Scientist: An isoleucine sits on a strand of this target, a greasy spot among polar and charged side chains. The protein is a DUF6916 domain-containing protein from Maricaulis, possibly just one domain of it, and the binder is a 69-residue helical minibinder.

Target sequence: MKKTDQLTAQDFQALVGATFQLAHKPVSLDSVDIREAPTPEHRAPASITFVADEEIDVDHGTHLLSHPELGDHLLHIHRVNGGDKPTYELIIG

Starting binder: SPERLFAIFSGLERDVLDHPELLDFYGEQKTKIWRALRDGDREGAARVARDAIPRIEEALAELERRAAQ

In silico complex, binder last:
Amino acid sequence: MKKTDQLTAQDFQALVGATFQLAHKPVSLDSVDIREAPTPEHRAPASITFVADEEIDVDHGTHLLSHPELGDHLLHIHRVNGGDKPTYELIIG
Amino acid sequence: SPERLFAIFSGLERDVLDHPELLDFYGEQKTKIWRALRDGDREGAARVARDAIPRIEEALAELERRAAQ
Repeated sequence: MKKTDQLTAQDFQALVGATFQLAHKPVSLDSVDIREAPTPEHRAPASITFVADEEIDVDHGTHLLSHPELGDHLLHIHRVNGGDKPTYELIIG
Repeated sequence: SPERLFAIFSGLERDVLDHPELLDFYGEQKTKIWRALRDGDREGAARVARDAIPRIEEALAELERRAAQ
């Protein structure tokens, strides 16, 4: 399993549509917004967006994100204004 | 340059991961930097990174001194 700072936008992009656990509640990976890395040595920054069927008690802050292929990661995740479902954003890079 | 500030900030993540009490602050700064860049406010993003880096470095040094006791 990769360490948290080694997760890439491509790792998430491969899993668009998959179910993750956010604070032990199911969410679906909706989209990945990848930008150009600031230098060739750094992983590309990305905004990773998850949607849920029900509100999850995760305001801004550090929460557990889990998927069988990526493992368990404590990441800063925050609620964003989305469509008709609760939506959460994670920034990597 | 702003690119160098972003690279230095990004490089601190490895050390921050060893100290869970810094995860919220680091994540908040990363989010501010991302949003500023998304909005085309490159100078604002650089300002966030410039201000955050020494604070994170000082906090890491303090936490590592405590761990060595």

How do they meet?

Colleague: The structures and binding effects are all computed, and none has been tested experimentally. That isoleucine is the target's Ile91, covered by Lys30 and Trp34 from the binder's second helix. The binder's first helix runs past the target's Asp5, Pro38 and Arg43. We compare each mutant with the best design so far, the reference.

Scientist: Could E13Q+E28Y boost binding?

Colleague: Yes, the prediction improves, making this the reference. On the first helix, Gln13 still rests on the target's Asp5 and trades Glu13's salt bridge to the target's Arg43 for a hydrogen bond. Removing a negative charge beside an aspartate may help. On the second helix, Tyr28 only grazes the target's His76, much as Glu28 did. Neither substitution can be credited separately.

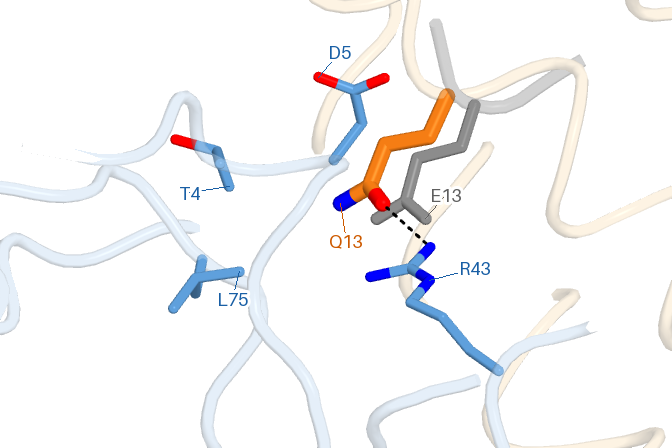
E13Q near the target's Asp5 and Arg43, with the old side chain gray, the new one orange and target residues blue. Here and below, any dashes link polar atoms that lie close in one sampled model; the description keeps to bonds found in a majority of the models.

Scientist: Does R4K+W34Y reduce affinity?

Colleague: No, predicted affinity rises, and both substitutions carry forward. Tyr34 keeps the tryptophan's packing against the target's Pro45, Ala46, Ser47 and Ile91, and adds contact with the target's Arg35. It also hydrogen-bonds to the target backbone at Asp33 and Ser47, so a ring with a hydroxyl seems well suited here. Lys4, like Arg4, just brushes the target's Pro38, while the binder's Arg38 gains a salt bridge to the target's Glu89.

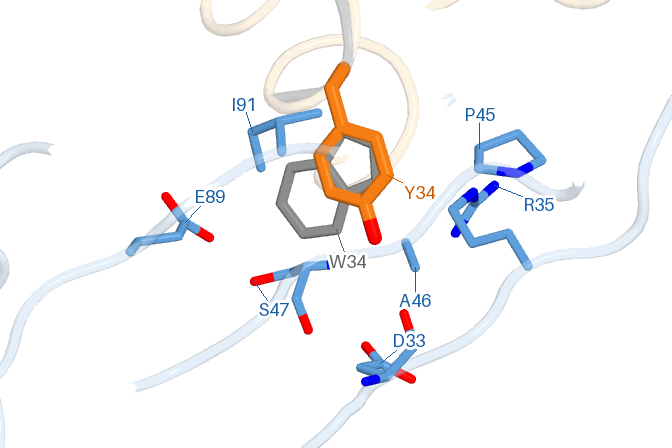
W34Y among the target's Asp33, Pro45, Ser47 and Ile91.

Scientist: Suppose Y28E+R35H+R42V were present. Would this be a poorer binder?

Colleague: Yes, far poorer in the prediction, with no reliable placement on the target. In the reference, Tyr28 now leans on the target's His76, and the binder's Arg35 pairs with the target's Glu89. Both side chains are replaced, while Arg42, on the binder's third helix, has no lasting contact to lose. The cause remains open.

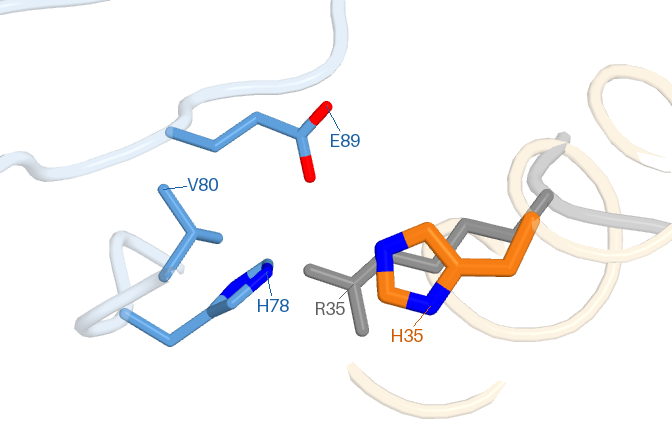
R35H laid onto the earlier pose, near the target's His78 and Glu89.

Scientist: Compared with the reference, does K4R+L23Y+D24E bind better?

Colleague: No, predicted binding falls sharply and the binding mode becomes uncertain. On the second helix, Leu23 nestles against the target's Thr62 and Leu74, and Asp24 hydrogen-bonds to that threonine's backbone and side chain. A bulkier ring and a longer acid may spoil this fit. Position 4 has little contact either way.

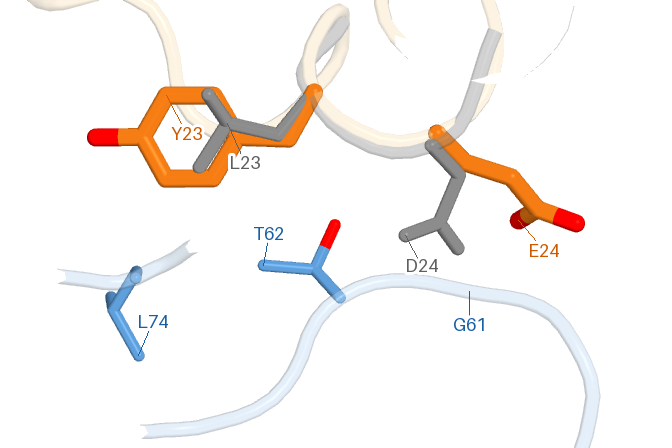
L23Y and D24E laid onto the earlier pose, by the target's Gly61, Thr62 and Leu74.

Scientist: Does Q13R+T31I weaken or strengthen the grip?

Colleague: It is predicted to weaken it greatly, leaving no trustworthy pose. Arg13 would bring a positive charge to the target's Arg43, where glutamine makes a hydrogen bond. The binder's Thr31 fits against the target's His78 and Ile91, and isoleucine may be too large there.

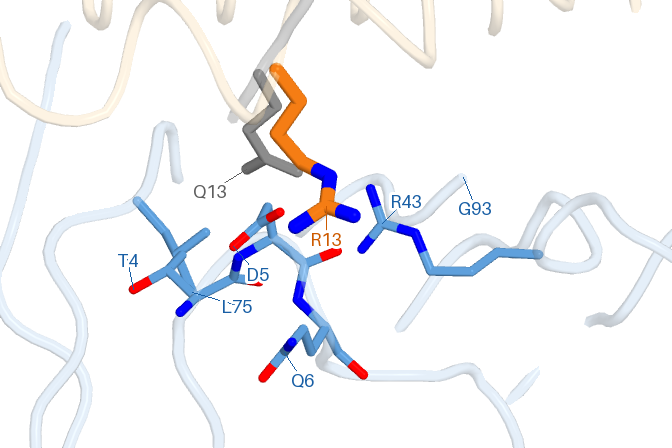
Q13R laid onto the earlier pose, near the target's Asp5 and Arg43.

Scientist: Could F6M+L17F+T31A improve binding?

Colleague: No, predicted binding drops severely, and no convincing complex emerges. Three packing residues change together: Phe6 against the target's Pro45 and Gly93, Leu17 against its Thr4 and Asp5, and Thr31. The replacements are all hydrophobic, which suggests that shape matters too.

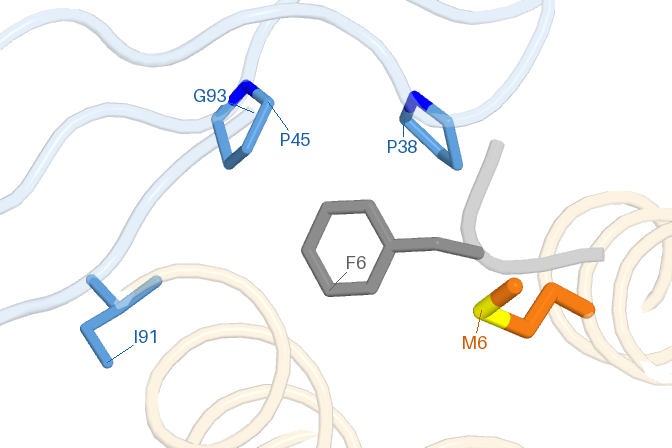
F6M near the target's Pro38, Pro45 and Gly93.

Scientist: Does R14Y+L17T+T31Q lower affinity?

Colleague: Yes, modelled affinity drops a long way. Tyr14 lies more closely on the target's Asp5 than Arg14 did, but the smaller Thr17 leaves Asp5 and scarcely reaches the target's Thr4. Gln31 gains a hydrogen bond to the target's His78 while giving up Ile91. The binder's Gln13 also loses its bond to the target's Arg43. The new contacts apparently cannot repay these losses.

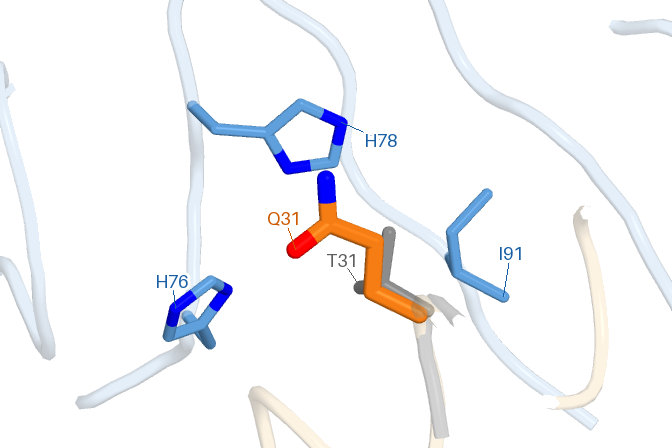
T31Q beside the target's His76, His78 and Ile91.

Scientist: Suppose we take Y28E+R35H alone. Is that a poorer binder?

Colleague: Yes, it is predicted to be much poorer, again without a dependable pose. R42V is therefore not needed for the earlier decline. Losing the ring against the target's His76, the salt bridge to its Glu89, or both could be responsible.

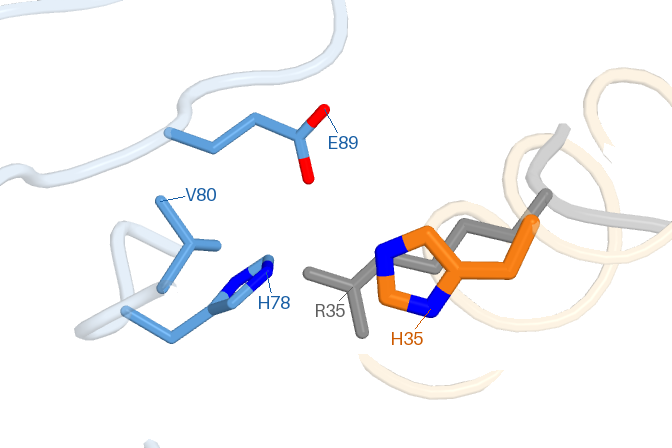
R35H laid onto the earlier pose, facing the target's His78, Val80 and Glu89.

Scientist: Does L23K+Y28F improve on the reference?

Colleague: No, computed binding declines steeply, with no clear docking position. Lys23 would put a charge where leucine meets the target's Thr62 and Leu74, which is probably costly. Phe28 keeps a ring available for the target's His76 but lacks the hydroxyl, so it could also contribute.

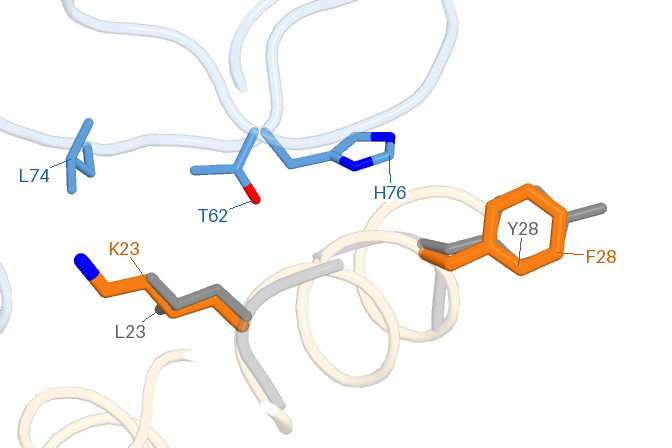
L23K and Y28F laid onto the earlier pose, near the target's Thr62, Leu74 and His76.

Scientist: Does K4I+G27T+Y28H loosen or tighten the grip?

Colleague: It loosens it greatly in the prediction, and the placement is unresolved. The binder's Gly27 just skims the target's His76, so a branched threonine might crowd it, while His28 offers it a smaller ring than tyrosine. Ile4 replaces a lysine at the fringe of the interface.

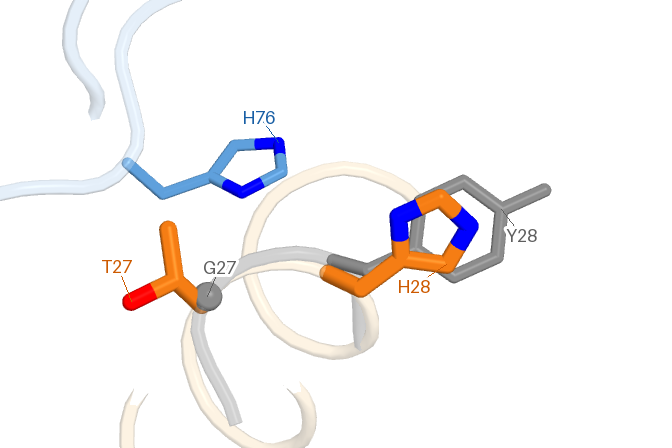
G27T and Y28H laid onto the earlier pose, beside the target's His76.

Scientist: Could K32A+R35H+E57R boost binding?

Colleague: Yes, binding is predicted to improve, and this becomes the reference. His35 packs against the target's Glu89 and hydrogen-bonds to it, replacing arginine's salt bridge. Positions 32 and 57, on the second and third helices, make no steady target contact before or after, though they could act indirectly. Histidine is evidently acceptable in this company, which shifts suspicion for the earlier declines toward Y28E. Yet Tyr28 loosens its contact with the target's His76 here, so packing alone doesn't explain its role.

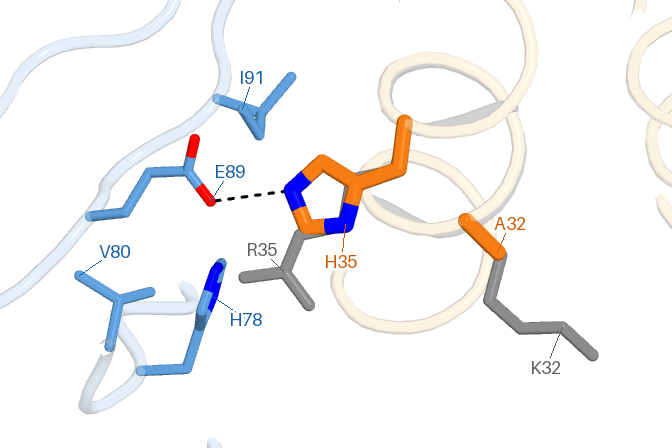
R35H and K32A, with the target's His78, Glu89 and Ile91.

Scientist: Does A7Y+G27Q reduce affinity?

Colleague: Yes, expected affinity is far lower. The binder's Ala7 tucks against Pro38 and His42 on a target loop, whereas Tyr7 keeps only His42. Gln27 adds packing against the target's Leu75 and His76, but the binder's Lys30 comes off Ile91 and bonds to the target's Gly93 backbone. Enlarging two small residues may disturb how the helices sit.

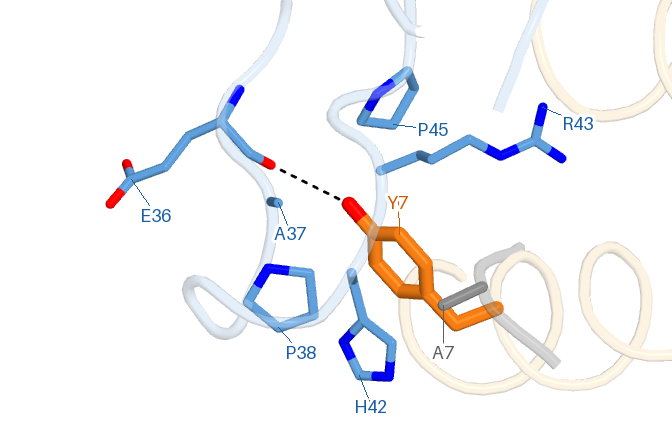
A7Y beside the target's Pro38 and His42.

Scientist: Suppose Q13Y+L17I+Y28F were present. Would binding suffer?

Colleague: Yes, heavily, by the prediction, and no credible pose remains. Tyr13 puts a bulky ring where glutamine fits against the target's Asp5 and Arg43. Ile17 branches closer to the backbone than leucine, possibly fitting the target's Thr4 and Asp5 less well. Phe28 again removes the hydroxyl.

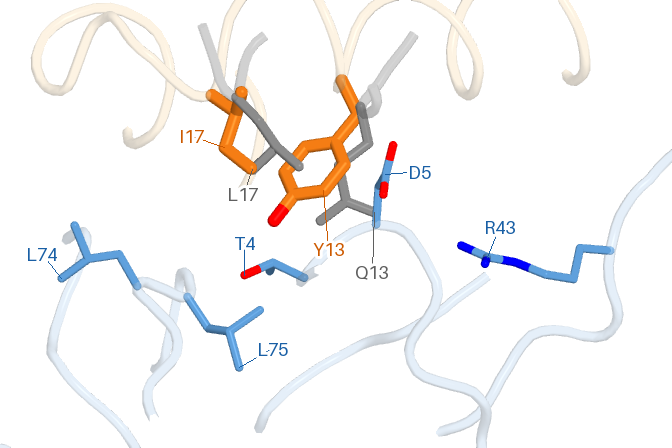
Q13Y and L17I near the target's Thr4, Asp5 and Arg43.

Scientist: Against the reference, does K4R+H35R bind better?

Colleague: No, predicted binding is much weaker. The binder's Arg35 regains its salt bridge to the target's Glu89 and hydrogen-bonds to His78, which looks favorable. However, Arg4 loses the packing Lys4 now has on the target's Pro38, and Ala7 leaves that proline too. That may matter, but the contacts hardly explain so large a drop.

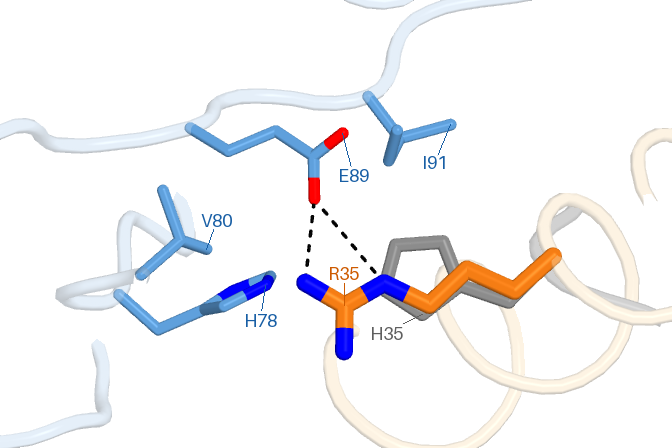
H35R near the target's His78 and Glu89.

Scientist: Does Q13E+H35R weaken or strengthen the grip?

Colleague: The modelled grip is far weaker, with no well-defined pose. Glu13 returns an acid to the vicinity of the target's Asp5, and Arg35 replaces the histidine resting on the target's Glu89. Both form salt bridges in the starting design, so a possible charge pair is no guarantee of improvement.

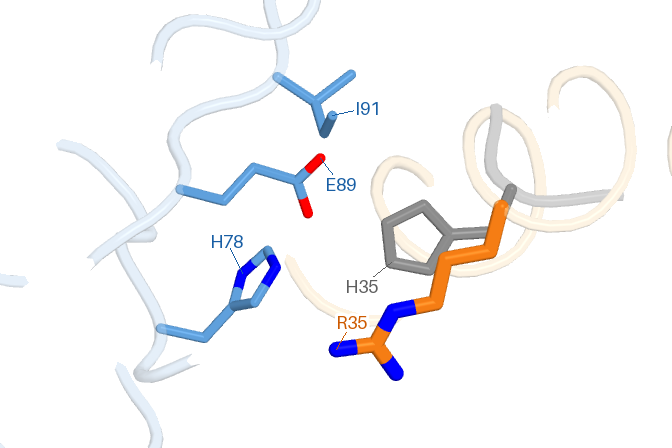
H35R laid onto the earlier pose, by the target's His78, Glu89 and Ile91.

Scientist: Could K30Q+Y34W+L37D boost binding?

Colleague: No, binding is predicted to weaken, though less drastically. Gln30 removes a positive charge near the target's Arg43, keeps contact with Ile91 and bonds to the Gly93 backbone. Asp37 forms a salt bridge with the target's Arg35, which Leu37 only grazed. But Trp34 lacks tyrosine's backbone hydrogen bonds, the binder's Phe6 leaves the target's Pro45 and Gly93, and its Ser10 loses a bond to Gly93. These losses may outweigh the improved charges.

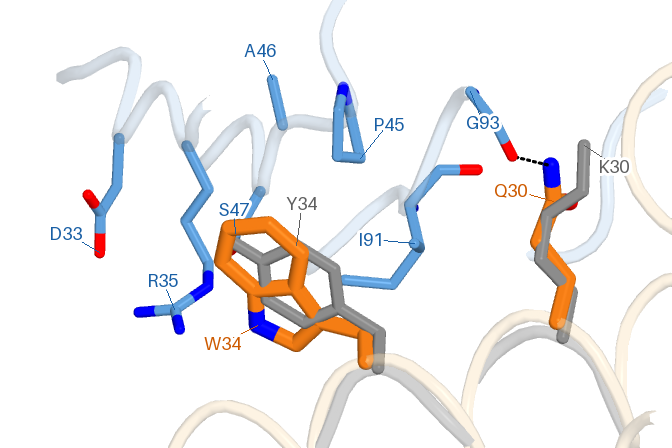
Y34W and K30Q, with the target's Asp33, Ser47, Ile91 and Gly93.

Scientist: Does A7K+L37A reduce affinity?

Colleague: Yes, predicted affinity falls markedly. Lys7 reaches the target's Glu41 for a salt bridge but abandons alanine's packing on Pro38 and His42. The binder's Phe6 and Ser10 again lose their hold around the target's Gly93. Ala37, like leucine, makes only glancing contact with the target's Arg35, so position 7 is the likelier cause.

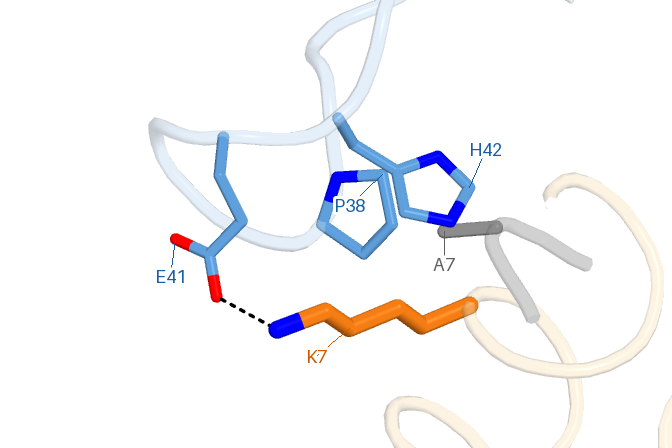
A7K near the target's Pro38, Glu41 and His42.

Scientist: Which design comes out best?

Colleague: The one carrying R4K+E13Q+E28Y+K32A+W34Y+R35H+E57R. It has a confidently modelled interface and is predicted to bind far better than the starting design.

Final binder: SPEKLFAIFSGLQRDVLDHPELLDFYGYQKTAIYHALRDGDREGAARVARDAIPRIREALAELERRAAQ

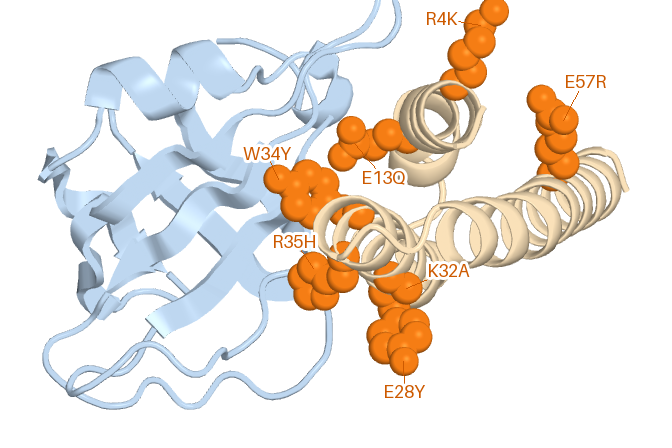
The final complex, with the target pale blue, the binder pale orange and side chains that differ from the start as orange spheres.

Scientist: What does this target want from a binder?

Colleague: No substitution appears alone, so the lessons are inferences. On the binder's second helix, the predictions favor Tyr34 for packing and backbone hydrogen bonds, with compact Thr31 and Lys30 helping it cover the target's Ile91. They favor His35 and Arg38 toward the target's Glu89, and hydrophobic Leu23 with short, hydrogen-bonding Asp24 at its Thr62. Tyr28 seems worth keeping despite its light contact.

On the first helix, they favor neutral Gln13 between the target's Asp5 and Arg43, with positive Arg14 and hydrophobic Leu17 also against Asp5. Lys4 and small Ala7 meet the target's Pro38, while aromatic Phe6 and the Ser10 hydroxyl hold its Gly93.

They disfavor mutants with bulk at binder positions 7 and 27, charge at 13 or 23, or reshaped side chains at 17 and 31, and those that gain a salt bridge or hydrogen bond at the expense of close packing.